The surface this antibody Fv covers is a patch of strands and adjoining loops, where hydrophobic side chains lie among many acidic and a few basic ones. It belongs to a Haladaptatus protein, the fervidolysin-like N-terminal prodomain domain-containing protein, of which the sequence here may be one domain.

Target: MANHGKGDSGRDTVEVNVGYDGTDGKNAAMDAAVEVVREFESLDVVTIRISREDWAELDDHPEIRYVEENGKTGA

Starting design: VH: EVQLVQSGAEVKKPGSSVKVSCKASGGSFSSYELSWVRQAPGQGLEWMGVIIPAIGRTNYAQKFQGRVTITADESTSTAYMELSSLRSEDTAVYYCARWIQQPIPEDSWGQGTLVTVSS VL: NFMLTQPHSVSESPGKTVTISCTRSSGNIGTNHVQWYQQRPGSAPTTVIYENIKRPSGVPDRFSGSIDSSSNSASLTISGLKTEDEADYYCQSKDNITHRVVFGGGTKLTVL

The two are predicted to dock like this:
Amino acid sequence: MANHGKGDSGRDTVEVNVGYDGTDGKNAAMDAAVEVVREFESLDVVTIRISREDWAELDDHPEIRYVEENGKTGA
Amino acid sequence: EVQLVQSGAEVKKPGSSVKVSCKASGGSFSSYELSWVRQAPGQGLEWMGVIIPAIGRTNYAQKFQGRVTITADESTSTAYMELSSLRSEDTAVYYCARWIQQPIPEDSWGQGTLVTVSS
Amino acid sequence: NFMLTQPHSVSESPGKTVTISCTRSSGNIGTNHVQWYQQRPGSAPTTVIYENIKRPSGVPDRFSGSIDSSSNSASLTISGLKTEDEADYYCQSKDNITHRVVFGGGTKLTVL
């Protein structure tokens, strides 16, 4: 992650909901997370904070069903 | 402690729909994963579907896909299960349930709602 | 989806031990956690085992769960049987591909 000298990393991350398949998908989401906000085991979803750079890589992972921005966390 | 209170028993005719409510109290509704499970007389437990109210996502058992709709209203902390095109074999007790999760290892089940489908 | 197969009924005398099996038809039993529910007549189910082996608060330690990879099954074991253990027991797991919940068919335990 690039540091642009402002010292505020909050602009570099976004809160997303990640749907995953199996252990490999879960590990990929957890490894990408700057912070794990909440887990929802019944649908294999986790809410994480992630950099936008890592978002694109995670979204391409074959065991990730989706990565979508959590609209309520921008407040 | 989470409590789930369901709407009362219903008698329905074949071909109609039923909508059962499940009002939650205690805890944070946005953190819930709420399932609907039914049980026909003398039969086992049958999972129908789940909703995660905070993100609005659902999943349904294949058997009920197309006939069941599960929704939630965060403002009233209430989940709903609607089953359409009712048949006599849909006669059952319908439960809403919050599964046991860490760190608090307690589940919550509603008291059940008997739906009787008769001609 | 896979199926979870349980015996239809089991019976045993007070003070003895019973084991209720739950066999997964395809895929690996270890892929997802197995839960066990007790249901007494006229009541909603309650959890007696979660995450394969764990007991909720208030469930006595004579209830135990186990996983056997070689037979692709889970088991609920109840030792020191009491008449109040007479109930229906269900195992439950989740399919990691469809993300759907699967219940076993249920086992009626009679304490003679």

Every structure and effect on binding described here comes from computation, with no experiment behind it. Numbering is sequential along each chain and follows no antibody scheme. Binder residues are marked heavy or light; all others are the target's. Each design is compared with the parent sequence, the best so far.

What happens with threonine in place of heavy Arg57 and valine in place of heavy Thr58?

Result: A large predicted loss. In CDR-H2, the arginine lies against Tyr66, hydrogen-bonds to it and forms a salt bridge with Glu68, while its neighbour only grazes Leu43. The variant cannot be placed reliably, so losing the long, positive side chain is a plausible but unproven cause.

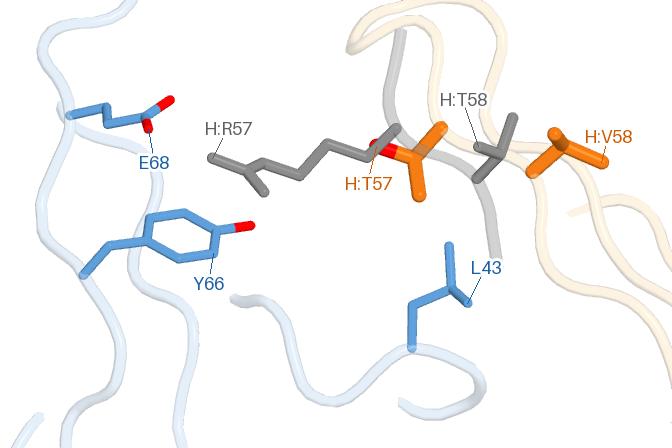
Threonine and valine in place of heavy Arg57 and Thr58, with old side chains gray, new ones orange, and target Leu43, Tyr66 and Glu68 blue. Only one of the repeated predictions is pictured each time, with dashes for its possible hydrogen bonds; the text counts only contacts that most of the models share.

What about valine in place of heavy Thr58, with lysine in place of light His99?

Result: The modelled interface improves, and this becomes the parent sequence. The CDR-L3 histidine hydrogen-bonds to Asp21, Asp44 and Arg65. Lysine still rests against Asp44 and Arg65 but forms salt bridges with both aspartates, which probably suit its full positive charge. The valine makes no lasting contact, though its contribution cannot be separated.

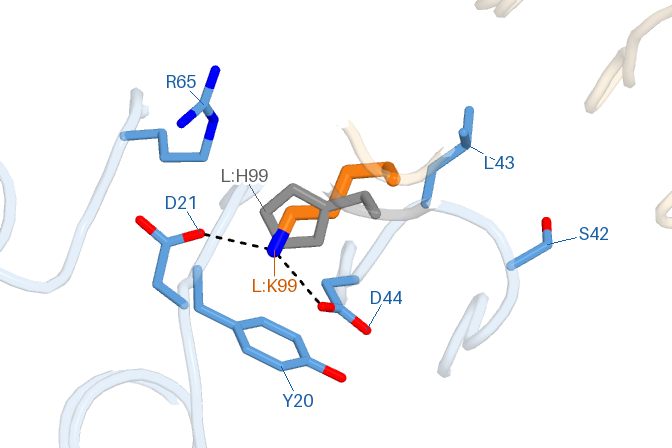
Lysine in place of light His99, near Asp21, Asp44 and Arg65.

How does the design fare with tryptophan in place of heavy Ile52 and isoleucine in place of heavy Asn59?

Result: It ranks far lower. In the parent sequence, both CDR-H2 residues sit against Leu43, and heavy Ile52 also meets Phe40. Tryptophan may be too bulky for that space, but there is no dependable pose to confirm it.

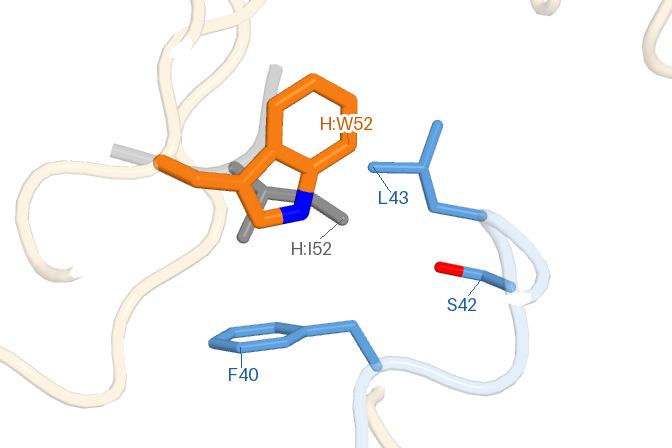
Tryptophan in place of heavy Ile52, with Phe40, Ser42 and Leu43.

What follows from leucine in place of heavy Glu33 and valine in place of heavy Ile52?

Result: The pair is predicted to impair binding severely. The CDR-H1 glutamate contacts Phe40 and hydrogen-bonds to the Ser42 side chain and the backbone of Glu41 and Ser42. The new pose is uncertain, but leucine's side chain cannot make those bonds, and valine has less reach toward Phe40 and Leu43.

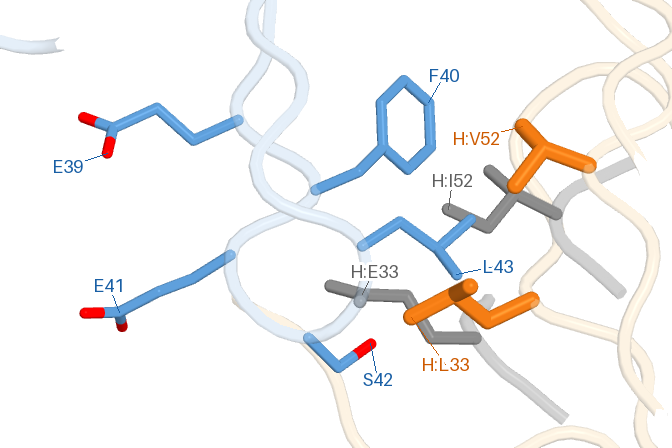
Leucine and valine in place of heavy Glu33 and Ile52, beside Glu39 through Leu43.

And alanine in place of heavy Glu33, with aspartate in place of heavy Gly56?

Result: The modelled interface deteriorates sharply, leaving no trustworthy pose. Alanine removes the carboxylate that holds the Glu41–Ser42 loop, which could explain the loss. The CDR-H2 glycine has no stable contact to lose, and the aspartate's effect cannot be read here.

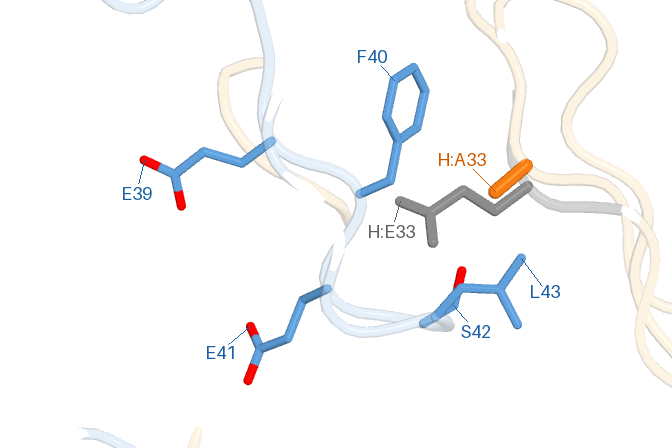
Alanine in place of heavy Glu33, with Phe40, Glu41 and Ser42.

What do tyrosine in place of heavy Arg57 and lysine in place of heavy Gln102 do?

Result: Together they are predicted to diminish binding. Tyrosine settles against Leu43, giving up Tyr66 and Glu68. In CDR-H3, where glutamine only brushes Glu41, lysine meets Met30 and hydrogen-bonds through its backbone to Glu39. The binder shifts, separating heavy Val50 from Leu43 and heavy Ile55 from Asn17 and Phe40, and its new contacts apparently fail to compensate.

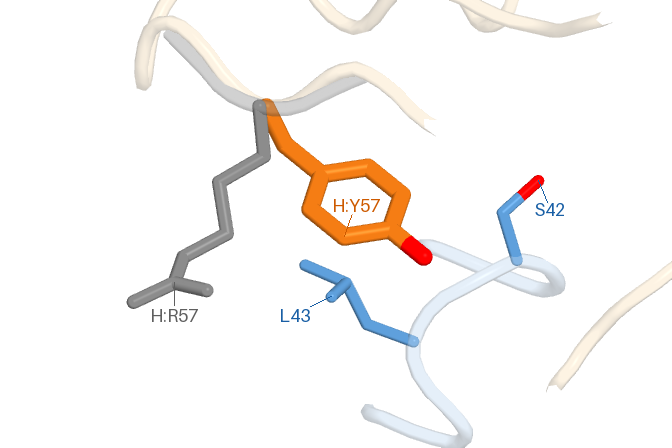
Tyrosine in place of heavy Arg57, near Ser42 and Leu43, with the old binder laid onto the new pose.

Where does a design land with arginine in place of both heavy Ile52 and light Lys94?

Result: It ranks much lower. The binder adopts a different pose, with heavy Arg52 salt-bridging Asp59 instead of covering Phe40 and Leu43. In CDR-L3, light Lys94's salt bridge with Asp44 and hydrogen bond to the Glu41 backbone give way to a bond with the Arg65 backbone. A long, charged side chain probably fits the hydrophobic patch poorly.

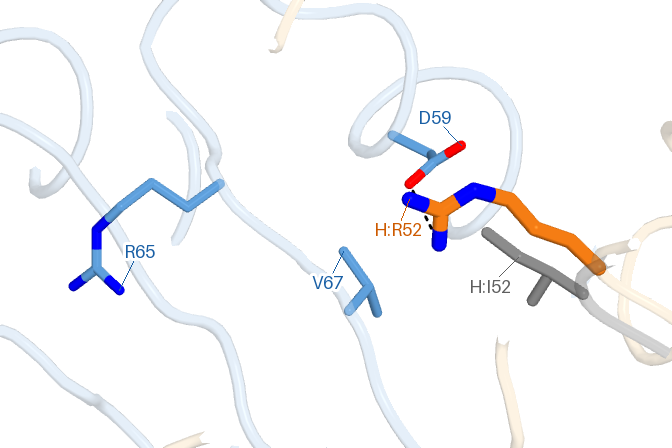
Arginine in place of heavy Ile52, with Asp59, Arg65 and Val67, and the old binder laid onto the new pose.

What comes of glutamine in place of light Lys94 and histidine in place of light Asn96?

Result: A steep predicted loss, with the pose unresolved. Neutral glutamine cannot keep the salt bridge to Asp44. The asparagine only skims Asp21, Gly22 and Asp44, but a larger ring might crowd them, so either replacement could be responsible.

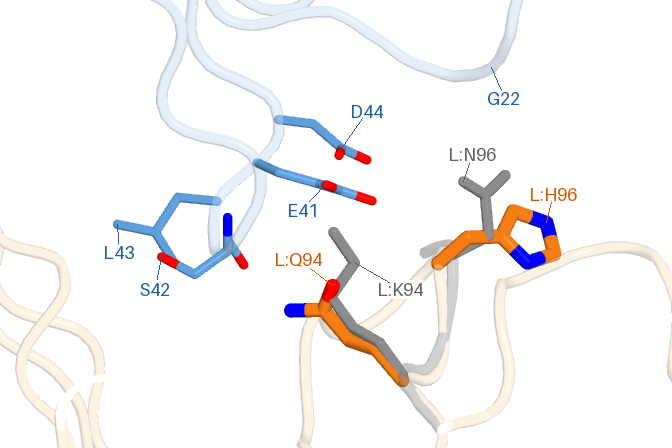
Glutamine and histidine in place of light Lys94 and Asn96, laid onto the earlier pose near Gly22, Glu41 and Asp44.

How do leucine in place of heavy Glu33 and tyrosine in place of heavy Arg57 combine?

Result: They are predicted to diminish binding greatly. No reliable arrangement emerges, perhaps because the hydrogen bonds to the Glu41–Ser42 loop and the salt bridge to Glu68 are removed together.

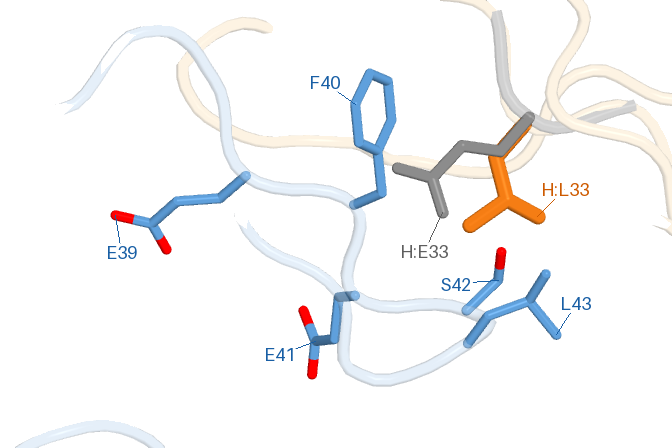
Leucine in place of heavy Glu33, laid onto the earlier pose beside Phe40, Glu41 and Ser42.

What about serine in place of heavy Asn59 and glycine in place of light Lys99?

Result: This design ranks far lower, and its placement is uncertain. Serine offers Leu43 less surface than asparagine does, and glycine has no side chain to pair with Asp21 and Asp44. Both shortenings may contribute.

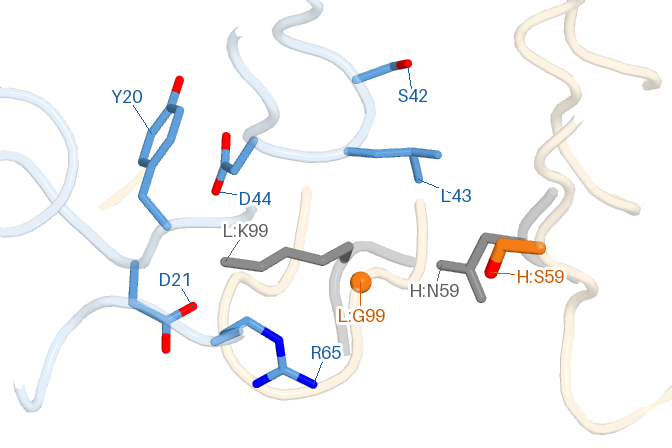
Glycine in place of light Lys99 and serine in place of heavy Asn59, laid onto the earlier pose near Asp21, Leu43 and Asp44.

What is the effect of threonine in place of heavy Glu33 and leucine in place of light Lys99?

Result: The modelled interface deteriorates greatly. Threonine scarcely reaches Phe40 and Ser42 and loses the glutamate's hydrogen bonds. Leucine lies against Leu43, Asp44 and Arg65 without salt bridges, and heavy Ile55 leaves Phe40. Simple contact seems a poor substitute for polar pairing here.

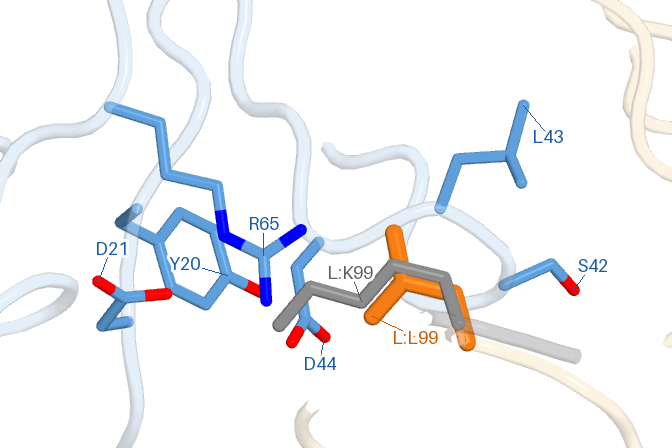
Leucine in place of light Lys99, with Asp21, Leu43, Asp44 and Arg65.

And lysine in place of heavy Arg57, with proline in place of light Val101?

Result: Predicted binding is essentially unchanged, and the parent sequence stays. Lysine keeps the Tyr66 contact and Glu68 salt bridge without the hydrogen bond to Tyr66, suggesting that charge and reach matter more than that bond. Neither valine nor proline steadily engages the target, while light Lys99 gains contact with Leu43.

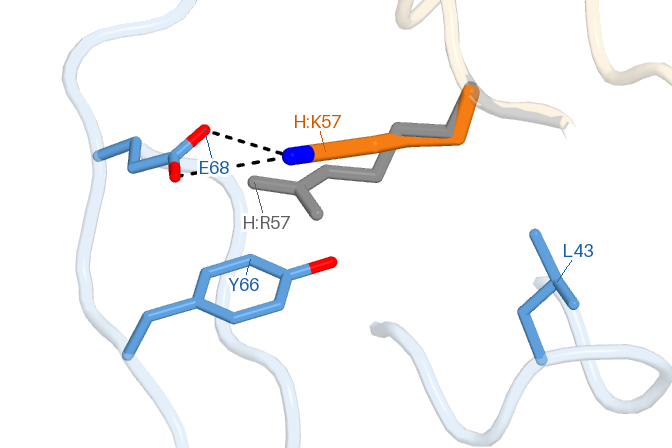
Lysine in place of heavy Arg57, with Leu43, Tyr66 and Glu68.

What happens with aspartate in place of heavy Gly56 and threonine back in place of heavy Val58?

Result: The pair is predicted to boost binding, and both replacements carry forward. Aspartate reaches Lys72, the threonine again grazes Leu43, and light Lys99 also meets Leu43. An acid near Lys72 may be favorable, although no salt bridge is modelled. Evidently heavy Asp56 is tolerated, which points to heavy Ala33 in their earlier joint loss.

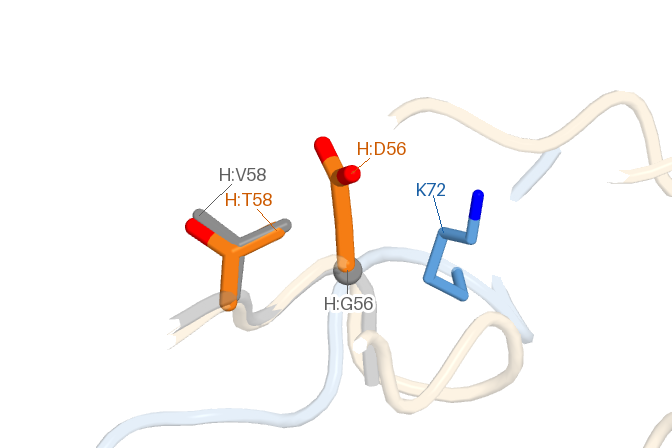
Aspartate and threonine in place of heavy Gly56 and Val58, with Lys72.

How does this parent sequence respond to alanine in place of heavy Glu33 and tyrosine in place of heavy Arg57?

Result: The predicted loss is large, and no pose is convincing. As before, the likely cost is removing both the carboxylate that holds the Ser42 loop and the positive charge facing Glu68.

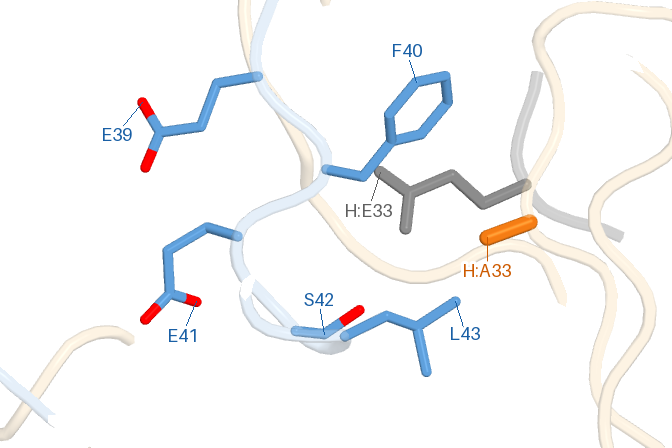
Alanine in place of heavy Glu33, beside Glu39 through Leu43.

What about valine in place of heavy Ile52, with tyrosine in place of heavy Arg57?

Result: The design ranks lower. Valine keeps Phe40 but loses Leu43, and tyrosine turns to Leu43, leaving Tyr66 and Glu68. The pose shifts, parting heavy Val50 from Leu43 and bringing heavy Glu33 close to Glu41, where like charges may repel.

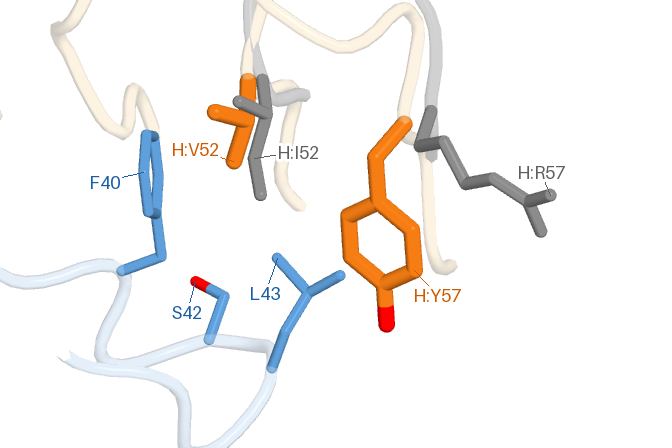
Tyrosine and valine in place of heavy Arg57 and Ile52, near Phe40, Ser42 and Leu43, with the old binder laid onto the new pose.

What follows from aspartate in place of heavy Pro53 and lysine in place of heavy Trp99?

Result: A predicted gain, and both replacements are kept. Where the CDR-H2 proline only brushes Lys72, aspartate forms a salt bridge and hydrogen-bonds to it through its own backbone. The CDR-H3 tryptophan has no lasting contact, whereas lysine salt-bridges Glu41. Light His33 also gains a hydrogen bond to Glu41, while light Lys99 loses Leu43. Either new charge pair, or both, may explain the gain.

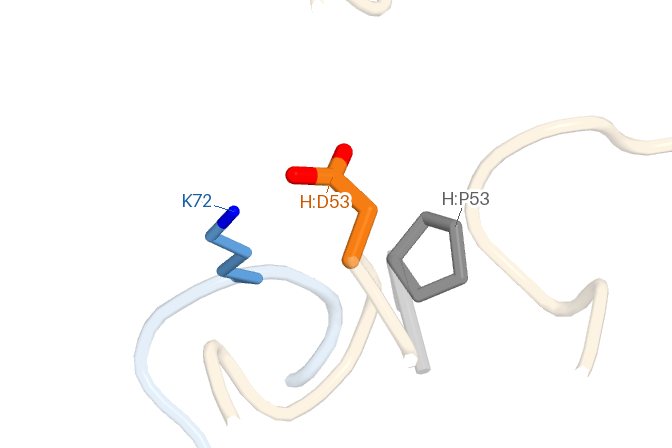
Aspartate in place of heavy Pro53, with Lys72.

This design is the best overall and ranks far higher than the start, with a confidently predicted interface. It differs from the start in heavy Asp53, Asp56 and Lys99 and in light Lys99.

Final design: VH: EVQLVQSGAEVKKPGSSVKVSCKASGGSFSSYELSWVRQAPGQGLEWMGVIIDAIDRTNYAQKFQGRVTITADESTSTAYMELSSLRSEDTAVYYCARKIQQPIPEDSWGQGTLVTVSS VL: NFMLTQPHSVSESPGKTVTISCTRSSGNIGTNHVQWYQQRPGSAPTTVIYENIKRPSGVPDRFSGSIDSSSNSASLTISGLKTEDEADYYCQSKDNITKRVVFGGGTKLTVL

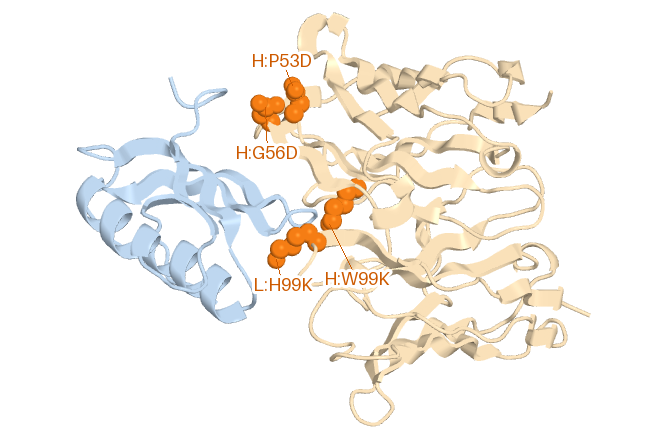
The final complex, with the target pale blue, the binder pale orange and side chains that differ from the start as orange spheres.

What, then, does this target want? The predictions favor moderately sized hydrophobic side chains over Phe40, Leu43 and Val45, supplied by heavy Val50, Ile52 and Ile55, with heavy Asn59 alongside. They also favor glutamate at heavy 33, long and polar enough to hydrogen-bond to the Glu41–Ser42 loop.

Around that centre, they favor complementary charges: lysine at light 94 for Asp44, at light 99 for Asp21 and Asp44, and at heavy 99 for Glu41; arginine or lysine at heavy 57 for Tyr66 and Glu68; and aspartates at heavy 53 and 56 near Lys72.

Because the replacements come in pairs, each individual preference is an inference. With that caution, the predictions argue against removing the carboxylate at heavy 33, enlarging, shortening or charging heavy Ile52, and neutralizing heavy 57, light 94 or light 99.